# Substitutions in an antibody Fv directed at a TusA-related sulfurtransferase

A phenylalanine on a helix, approached by both heavy and light chains, marked the centre of the site on this TusA-related sulfurtransferase from Eubacteriales. All structures and binding outcomes described here were computed, and none came from experiment.

Target sequence: MIQRRMTLDHPIGLHDVRKVVERIKNIGEGEELVIQMSSQDSFRAEGIFSVLDKKDYQWTAKGGHDGNDYYIVARKR

Starting Fv: VH: EVQLVESGGGLVQPGGSLRLSCAASGFKFYISAMTWVRQAPGKGLEWVSYIDHASIVTYYADSVKGRFTISRDNSKNTLYLQMNSLRAEDTAVYYCARLSVDPLYGPYFVWGQGTLVTVSS VL: DIQMTQSPSSLSASVGDRVTITCQASQDIKKSLNWYQQKPGKAPKLLIYDATSLQTGVPSRFSGSGSGTDFTFTISSLQPEDIATYYCQQNLSDRFTFGQGTKVEIK

Backbone model:
Amino acid sequence: MIQRRMTLDHPIGLHDVRKVVERIKNIGEGEELVIQMSSQDSFRAEGIFSVLDKKDYQWTAKGGHDGNDYYIVARKR
Amino acid sequence: EVQLVESGGGLVQPGGSLRLSCAASGFKFYISAMTWVRQAPGKGLEWVSYIDHASIVTYYADSVKGRFTISRDNSKNTLYLQMNSLRAEDTAVYYCARLSVDPLYGPYFVWGQGTLVTVSS
Amino acid sequence: DIQMTQSPSSLSASVGDRVTITCQASQDIKKSLNWYQQKPGKAPKLLIYDATSLQTGVPSRFSGSGSGTDFTFTISSLQPEDIATYYCQQNLSDRFTFGQGTKVEIK
Repeated sequence: MIQRRMTLDHPIGLHDVRKVVERIKNIGEGEELVIQMSSQDSFRAEGIFSVLDKKDYQWTAKGGHDGNDYYIVARKR
Repeated sequence: EVQLVESGGGLVQPGGSLRLSCAASGFKFYISAMTWVRQAPGKGLEWVSYIDHASIVTYYADSVKGRFTISRDNSKNTLYLQMNSLRAEDTAVYYCARLSVDPLYGPYFVWGQGTLVTVSS
Repeated sequence: DIQMTQSPSSLSASVGDRVTITCQASQDIKKSLNWYQQKPGKAPKLLIYDATSLQTGVPSRFSGSGSGTDFTFTISSLQPEDIATYYCQQNLSDRFTFGQGTKVEIK
């Protein structure tokens, strides 16, 4: 599984959701996108989850081991 | 239509416990962050606690940390607040709120109608 | 946590008056600030989001300005139905905090 990474700067906004949309288009078979953000933005991740669902991607969310980071891991269904 | 219905409030003695529930409908609960906000009689709004969609991130106001526990059951579309070691200053209306992050309409709280908790001897 | 200091705590004004409420954040919150109206016995209602943007269906006499740490909420011409308590709220992080509230009355 090849991991491609992107980092979103706090605070997350509409332009960040657009960045995810554009980046996820380039994720193919055997690849996953790891989206890193501040845990303080976890409520703003709803828009990302909605887009991933609409485009039929699998996703999970994970915390970083120190609690400061929040990760969304997405791959083609 | 988004609906949030709180329950479980009531009269309790100091040192007692209560569990609040918030039944959610009309939106995808499993992707939404949730919060509790309280308002003591005649006082302002005080944020109490936060939980993300999957219980990965939780936060508490200092005034309740160690005594209150936020949780959720996504299979039942229900948010909970376990309140232990209750004090008179915890007397308030407790609101369940969803933080809507709609890119077209901006981020805002969608509120329930509240449930009253009275902590009194 | 980000502390929100709201002023004044209460005011009385006449119908038609311009009303101004201020809110100060303890750190830079950019434009991550909302204004809510709460009428007695009701849950709060969103009026202004992102510091300056008017929520759909909210009368144009309500407005917000500011960024960073200093924010202003204005009612250009106070109406009787505007009797309420108004709150600012930061949403920069998911540790949300509110101002203390401003009670607005008609004299």

Numbering runs sequentially along each chain. Antibody residues are labelled heavy or light, and all others belong to the target.

## Heavy Asp52 to Ser and light Asp94 to Ile

This variant was predicted to destabilize binding relative to the starting design. Heavy Asp52 had hydrogen-bonded to target Tyr70, which the serine only grazed, and heavy His53 lost its bond to the same tyrosine. Light Ile94 still packed against Gln40 and Phe43 but lacked the aspartate's hydrogen bonds to Ser42 and the Gln40 backbone. Either set of polar losses could have been responsible.

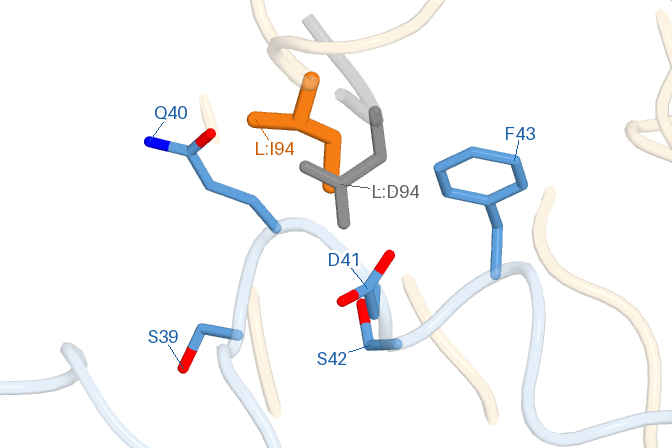
Light Asp94 to Ile near target Gln40, Ser42 and Phe43, with the old side chain gray, the new one orange and target residues blue. Throughout, dashed lines are the polar contacts of just the one model drawn; some don't hold up in repeat predictions, and the text doesn't count them.

## Heavy Asp52 to Leu and heavy Ile56 to Thr

For this pair, predicted binding was sharply down. Heavy Leu52 exchanged the hydrogen bond to Tyr70 for packing on Ser42 and Tyr70. Heavy Ile56 had lain against Ala61, Lys62 and Tyr70, whereas the smaller, more polar threonine made no lasting contact. Heavy Tyr50 also left Phe43, suggesting a wider disturbance of CDR-H2.

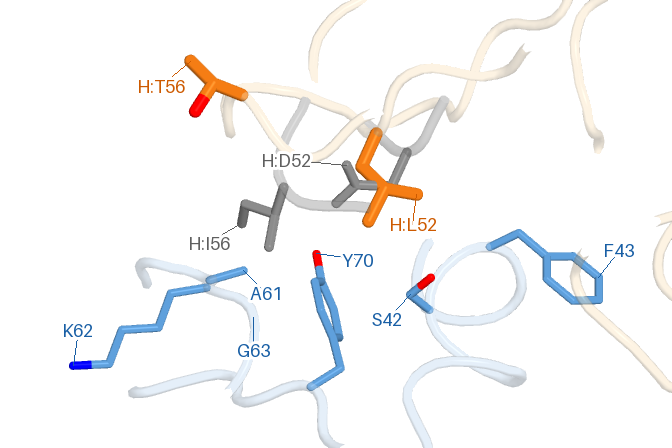
Heavy Asp52 to Leu and Ile56 to Thr near target Ser42, Ala61, Lys62 and Tyr70.

## Heavy Val57 to Ala and light Phe96 to His

Introducing these substitutions brought a decline in modelled binding. Heavy Ala57 no longer reached Tyr70, against which the valine had packed. Light His96 stayed on Phe43, though with a more polar ring. Reduced hydrophobic cover of these target aromatics may have outweighed the new hydrogen bonds from CDR-H3 to Phe43 and Glu46.

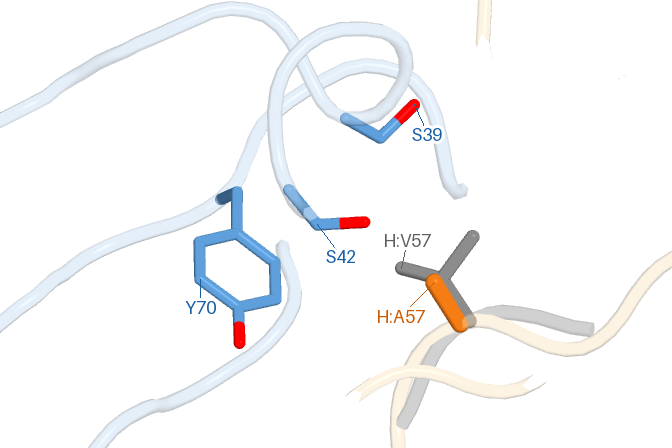
Heavy Val57 to Ala near target Ser39, Ser42 and Tyr70.

## Heavy Ala33 to Leu and heavy Tyr59 to Met

Relative to the best design so far, this variant was predicted to bind far worse. Its placement on the target was too uncertain for contacts to be read. Heavy Ala33 had sat against Phe43, where leucine might not fit, and methionine could not reproduce the hydroxyl bond from heavy Tyr59 to Ser39.

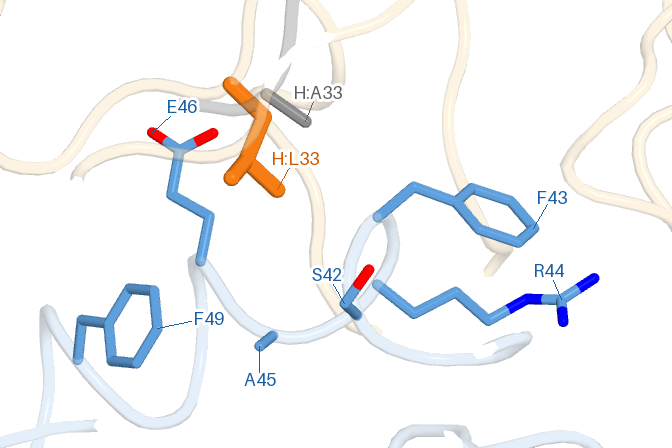
Heavy Ala33 to Leu near target Phe43 and Glu46.

## Heavy Ser32 to Asn and heavy Tyr50 to Arg

When these substitutions were introduced, predicted binding declined. Heavy Asn32 preserved the serine's hydrogen bond to Glu46. Heavy Arg50 still packed on Phe43 but lacked the tyrosine's bonds to Ser42 and the Phe43 backbone. The salt bridge from heavy Arg98 to Glu46 also disappeared, so a flexible cation seemed a poor replacement for the phenol.

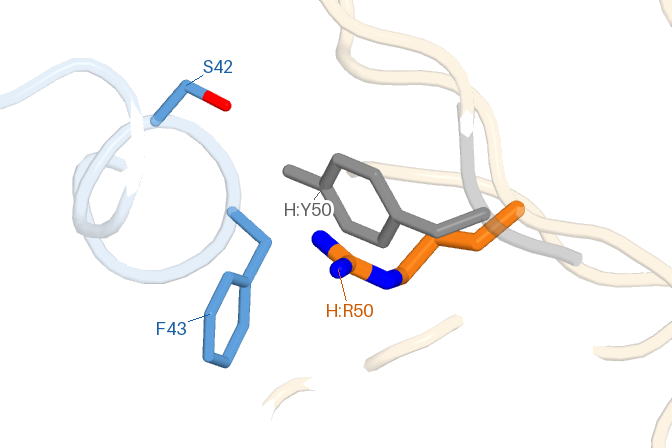
Heavy Tyr50 to Arg near target Ser42 and Phe43.

## Heavy Val57 to Ser and light Ser32 to Val

Bearing these substitutions, the Fv was expected to bind less strongly. Light residue 32 was peripheral both before and after. Heavy Ser57 gave up the valine's packing on Tyr70, and the bonds from heavy Asp52 to Tyr70 and heavy Tyr59 to Ser39 were lost. As with alanine, the result suggested that position 57 needed some nonpolar bulk.

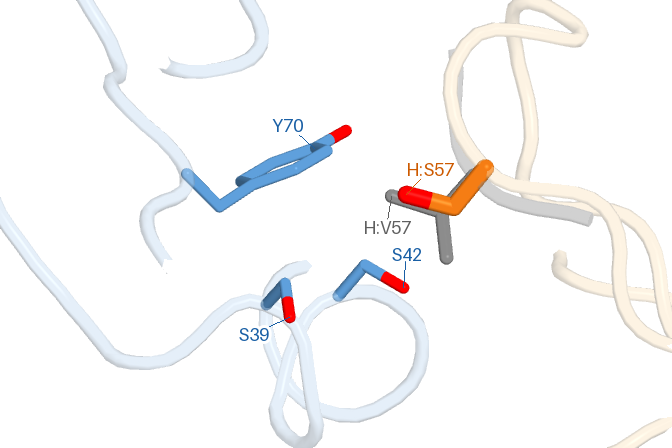
Heavy Val57 to Ser near target Ser39, Ser42 and Tyr70.

## Light Leu92 to Glu and light Phe96 to Tyr

This variant was predicted to be strongly destabilizing for binding. Light Leu92 had packed on His10 and Pro11 while its backbone bonded to His10 and Arg44. Glutamate kept none of this, perhaps because a carboxylate is poorly suited to lying against proline. Light Tyr96 only brushed Phe43, so its added hydroxyl may also have been unwelcome.

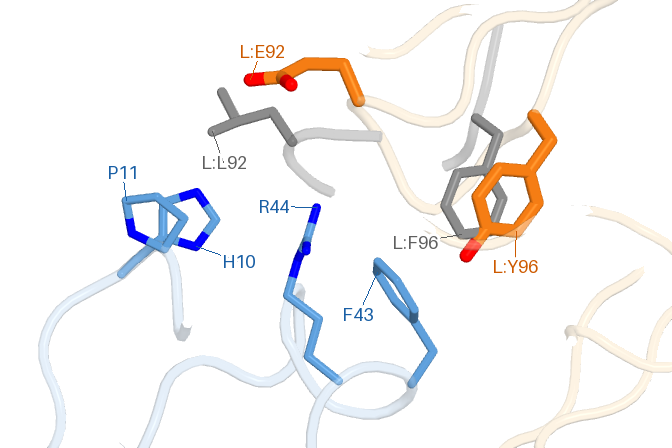
Light Leu92 to Glu and Phe96 to Tyr near target His10, Pro11, Phe43 and Arg44.

## Light Leu92 to Tyr and light Ser93 to Ile

Here predicted binding was sharply up, and both substitutions were carried forward. Light Tyr92 retained the packing on His10 and Pro11 and the backbone bond to His10. It lost the bond to Arg44 but gained another to His10. Light Ile93 packed on Gln40 as serine had, with more nonpolar surface available.

In CDR-H3, heavy Leu99 left Phe43, while heavy Pro103 settled on Gly13 and Val17 and heavy Leu104 on Leu14. The broader interface plausibly explained the gain, although neither substitution was tested alone.

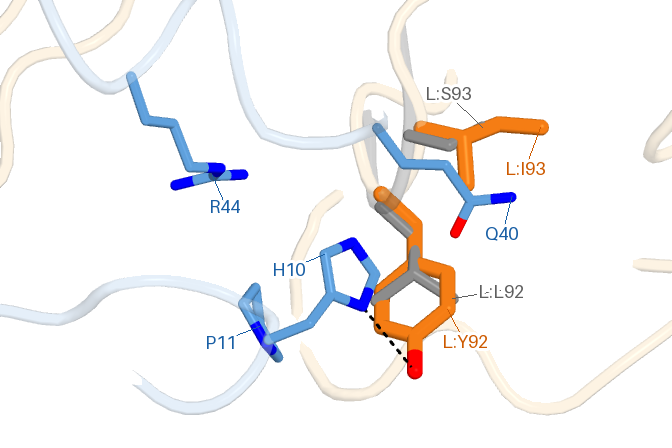
Light Leu92 to Tyr and Ser93 to Ile near target His10, Pro11, Gln40 and Arg44.

## Heavy Ile31 to Arg and heavy Ser100 to Val

Introducing this pair lowered modelled binding relative to the new best design. Heavy Arg31 kept the isoleucine's packing on Phe49, Ser50 and Trp59 and formed a salt bridge with Asp53, but left Glu46. Heavy residue 100 went from marginal contact to no steady contact, and heavy Pro103 slipped off Gly13 and Val17. The salt bridge apparently did not compensate.

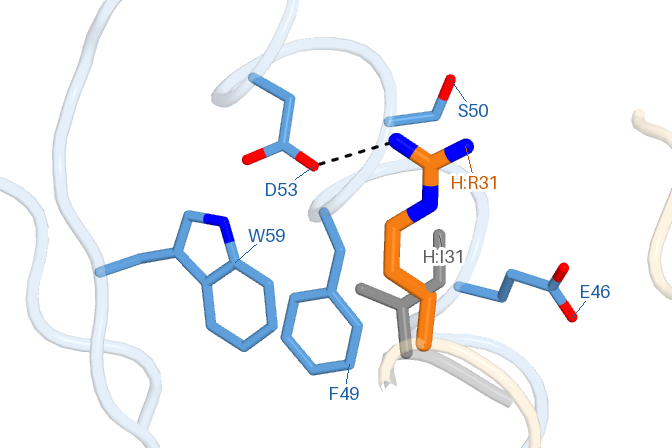
Heavy Ile31 to Arg near target Glu46, Phe49, Asp53 and Trp59.

## Heavy Ser100 to Gly and light Asp94 to Ala

Relative to the best design so far, this variant was predicted to bind better, and both substitutions were kept. Light Ala94 lost the bond to Ser42 but retained packing on Gln40 and Phe43 and a backbone bond to Gln40. Heavy Val57 gained packing on Ser39, and heavy Tyr59 on Gln40. Heavy Gly100, like the serine, hardly met the target. The smaller residues may have allowed closer seating, and removing the charge may have eased burial.

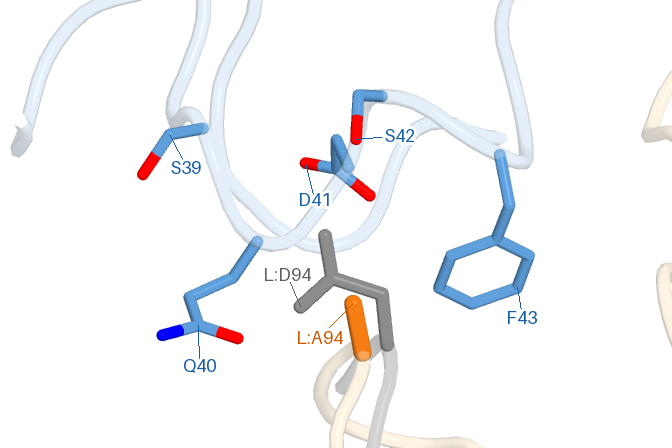
Light Asp94 to Ala near target Gln40, Ser42 and Phe43.

## Heavy Ile56 to Val and heavy Leu99 to Ile

When these substitutions were introduced, predicted binding held about steady, and they were not retained. Heavy Val56 preserved the packing on Ala61, Lys62 and Tyr70. Unlike the similarly shaped threonine, it was wholly nonpolar. Heavy Ile99 reached Phe43, which the leucine no longer did, but heavy Pro103 left Gly13 and Val17, possibly cancelling the benefit.

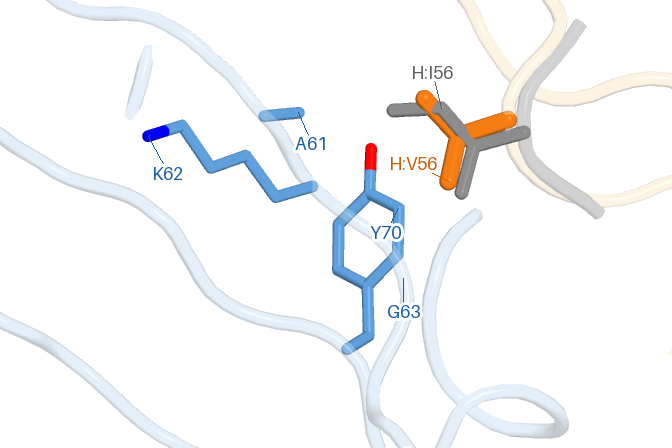
Heavy Ile56 to Val near target Ala61, Lys62 and Tyr70.

## Heavy Gly100 to Tyr and light Asn91 to Ser

Bearing this pair, the Fv was expected to bind less strongly. Heavy Tyr100 found no stable partner despite its size. Light Ser91 kept the backbone bond to Arg44 but lacked the asparagine's packing on Phe43, and light Ala94 lost its bond to Gln40. A looser CDR-L3 was one plausible cause.

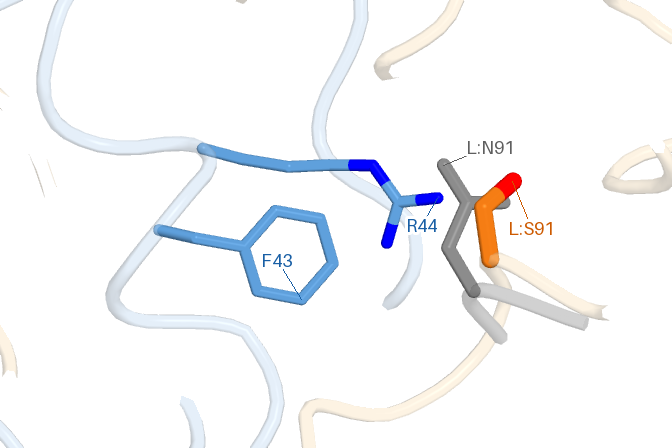
Light Asn91 to Ser near target Phe43 and Arg44.

## Heavy Asp102 to Gly and heavy Pro103 to Tyr

This variant was predicted to be roughly neutral for binding and was not adopted. Heavy Asp102 had rested on Gly47, and heavy Pro103 on Gly13 and Val17, yet neither replacement held a contact. These losses did not explain the outcome, but implied that this part of CDR-H3 was dispensable.

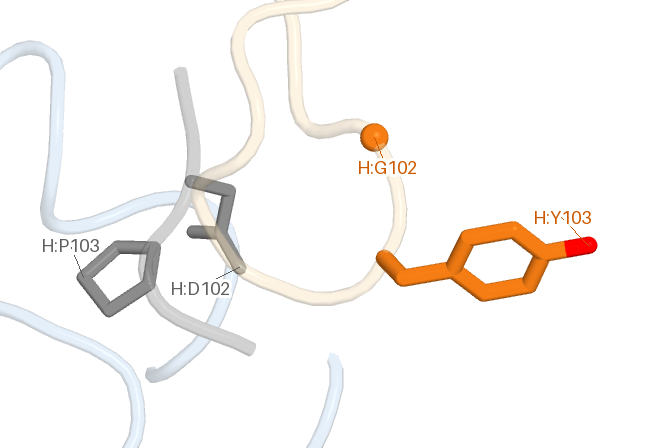
Heavy Asp102 to Gly and Pro103 to Tyr, with the old binder laid onto the new pose and no target residue close enough to draw.

## Heavy Tyr50 to Asp and heavy Tyr105 to Phe

For this pair, predicted binding was far down. Heavy Asp50 lost the tyrosine's packing on Phe43 and its bonds to Ser42 and the Phe43 backbone. Heavy residue 105 had no steady contact in either form. Position 50 was therefore the likelier cause, with a short acid replacing a ring at the centre of the site.

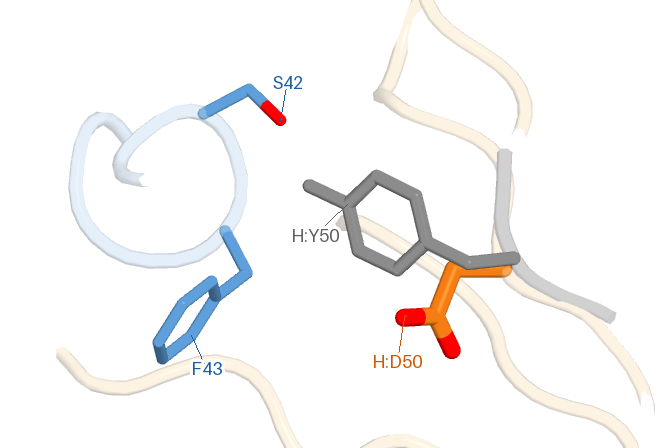
Heavy Tyr50 to Asp near target Ser42 and Phe43.

## Heavy Ile31 to Asn and light Ala94 to Tyr

Introducing these substitutions produced a large decline in modelled binding. Heavy Asn31 remained on Glu46 and Phe49 but lost Trp59. Light Tyr94 extended its packing to Ser39 but lost the backbone bond to Gln40. Heavy Val57 and heavy Tyr59 both lost contact with Ser39, as though the large ring had crowded them out.

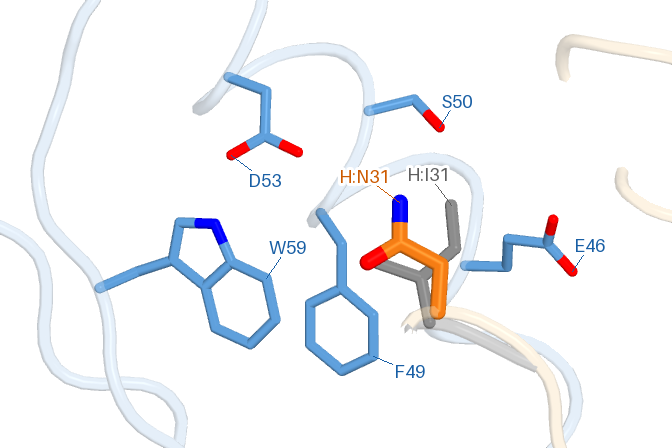
Heavy Ile31 to Asn near target Glu46, Phe49 and Trp59.

## Heavy Tyr108 to Met and light Asn91 to Ala

Relative to the best design so far, this variant was predicted to bind worse. Heavy Tyr108 had only skirted Glu46, and methionine made no steady contact. Light Ala91 behaved like the earlier serine: its backbone bond to Arg44 survived, while its Phe43 packing and the bond from light Ala94 to Gln40 disappeared. The repetition suggested that the asparagine side chain helped seat CDR-L3.

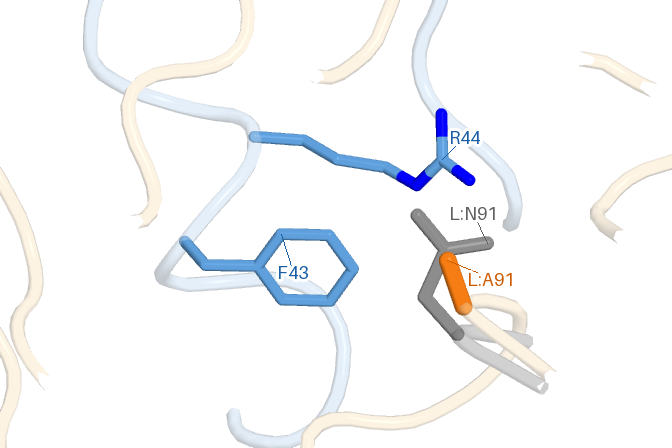
Light Asn91 to Ala near target Phe43 and Arg44.

## The final design and the preferences of the site

The best design overall carried heavy Ser100 to Gly together with light Leu92 to Tyr, Ser93 to Ile and Asp94 to Ala. It was predicted to bind far better than the start, with a confidently modelled interface.

Final Fv: VH: EVQLVESGGGLVQPGGSLRLSCAASGFKFYISAMTWVRQAPGKGLEWVSYIDHASIVTYYADSVKGRFTISRDNSKNTLYLQMNSLRAEDTAVYYCARLGVDPLYGPYFVWGQGTLVTVSS VL: DIQMTQSPSSLSASVGDRVTITCQASQDIKKSLNWYQQKPGKAPKLLIYDATSLQTGVPSRFSGSGSGTDFTFTISSLQPEDIATYYCQQNYIARFTFGQGTKVEIK

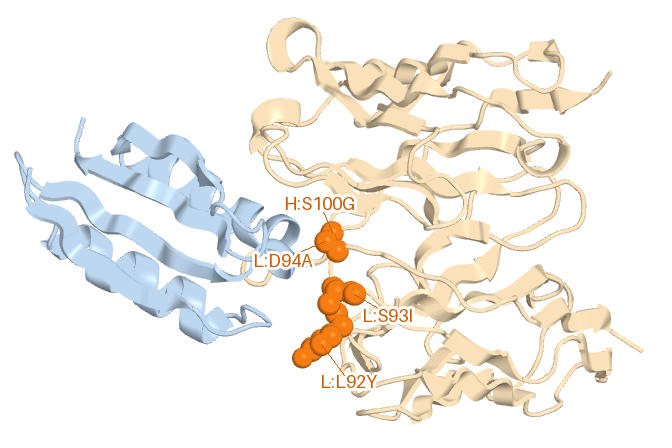
The final complex, with the target pale blue, the binder pale orange and side chains differing from the start as orange spheres.

Because substitutions came in pairs, preferences at single positions remained inferences. The predictions favored enclosing target Phe43 with heavy Ala33, heavy Tyr50, light Asn91 and light Phe96, with the tyrosine also supplying hydrogen bonds. Along the target strands, they favored hydrophobic side chains at heavy 31, 56 and 57, and heavy Asp52 bonded to Tyr70. The bond from heavy Tyr59 to Ser39 and the salt bridge from heavy Arg98 to Glu46 persisted in the best design.

In CDR-L3, the preferred combination was tyrosine at light 92 against His10 and Pro11, followed by isoleucine and a small alanine against Gln40. The predictions disfavored charge at heavy 50 or light 92, polar replacements at the hydrophobic positions, shortening light 91, and added bulk at heavy 33, heavy 100 or light 94.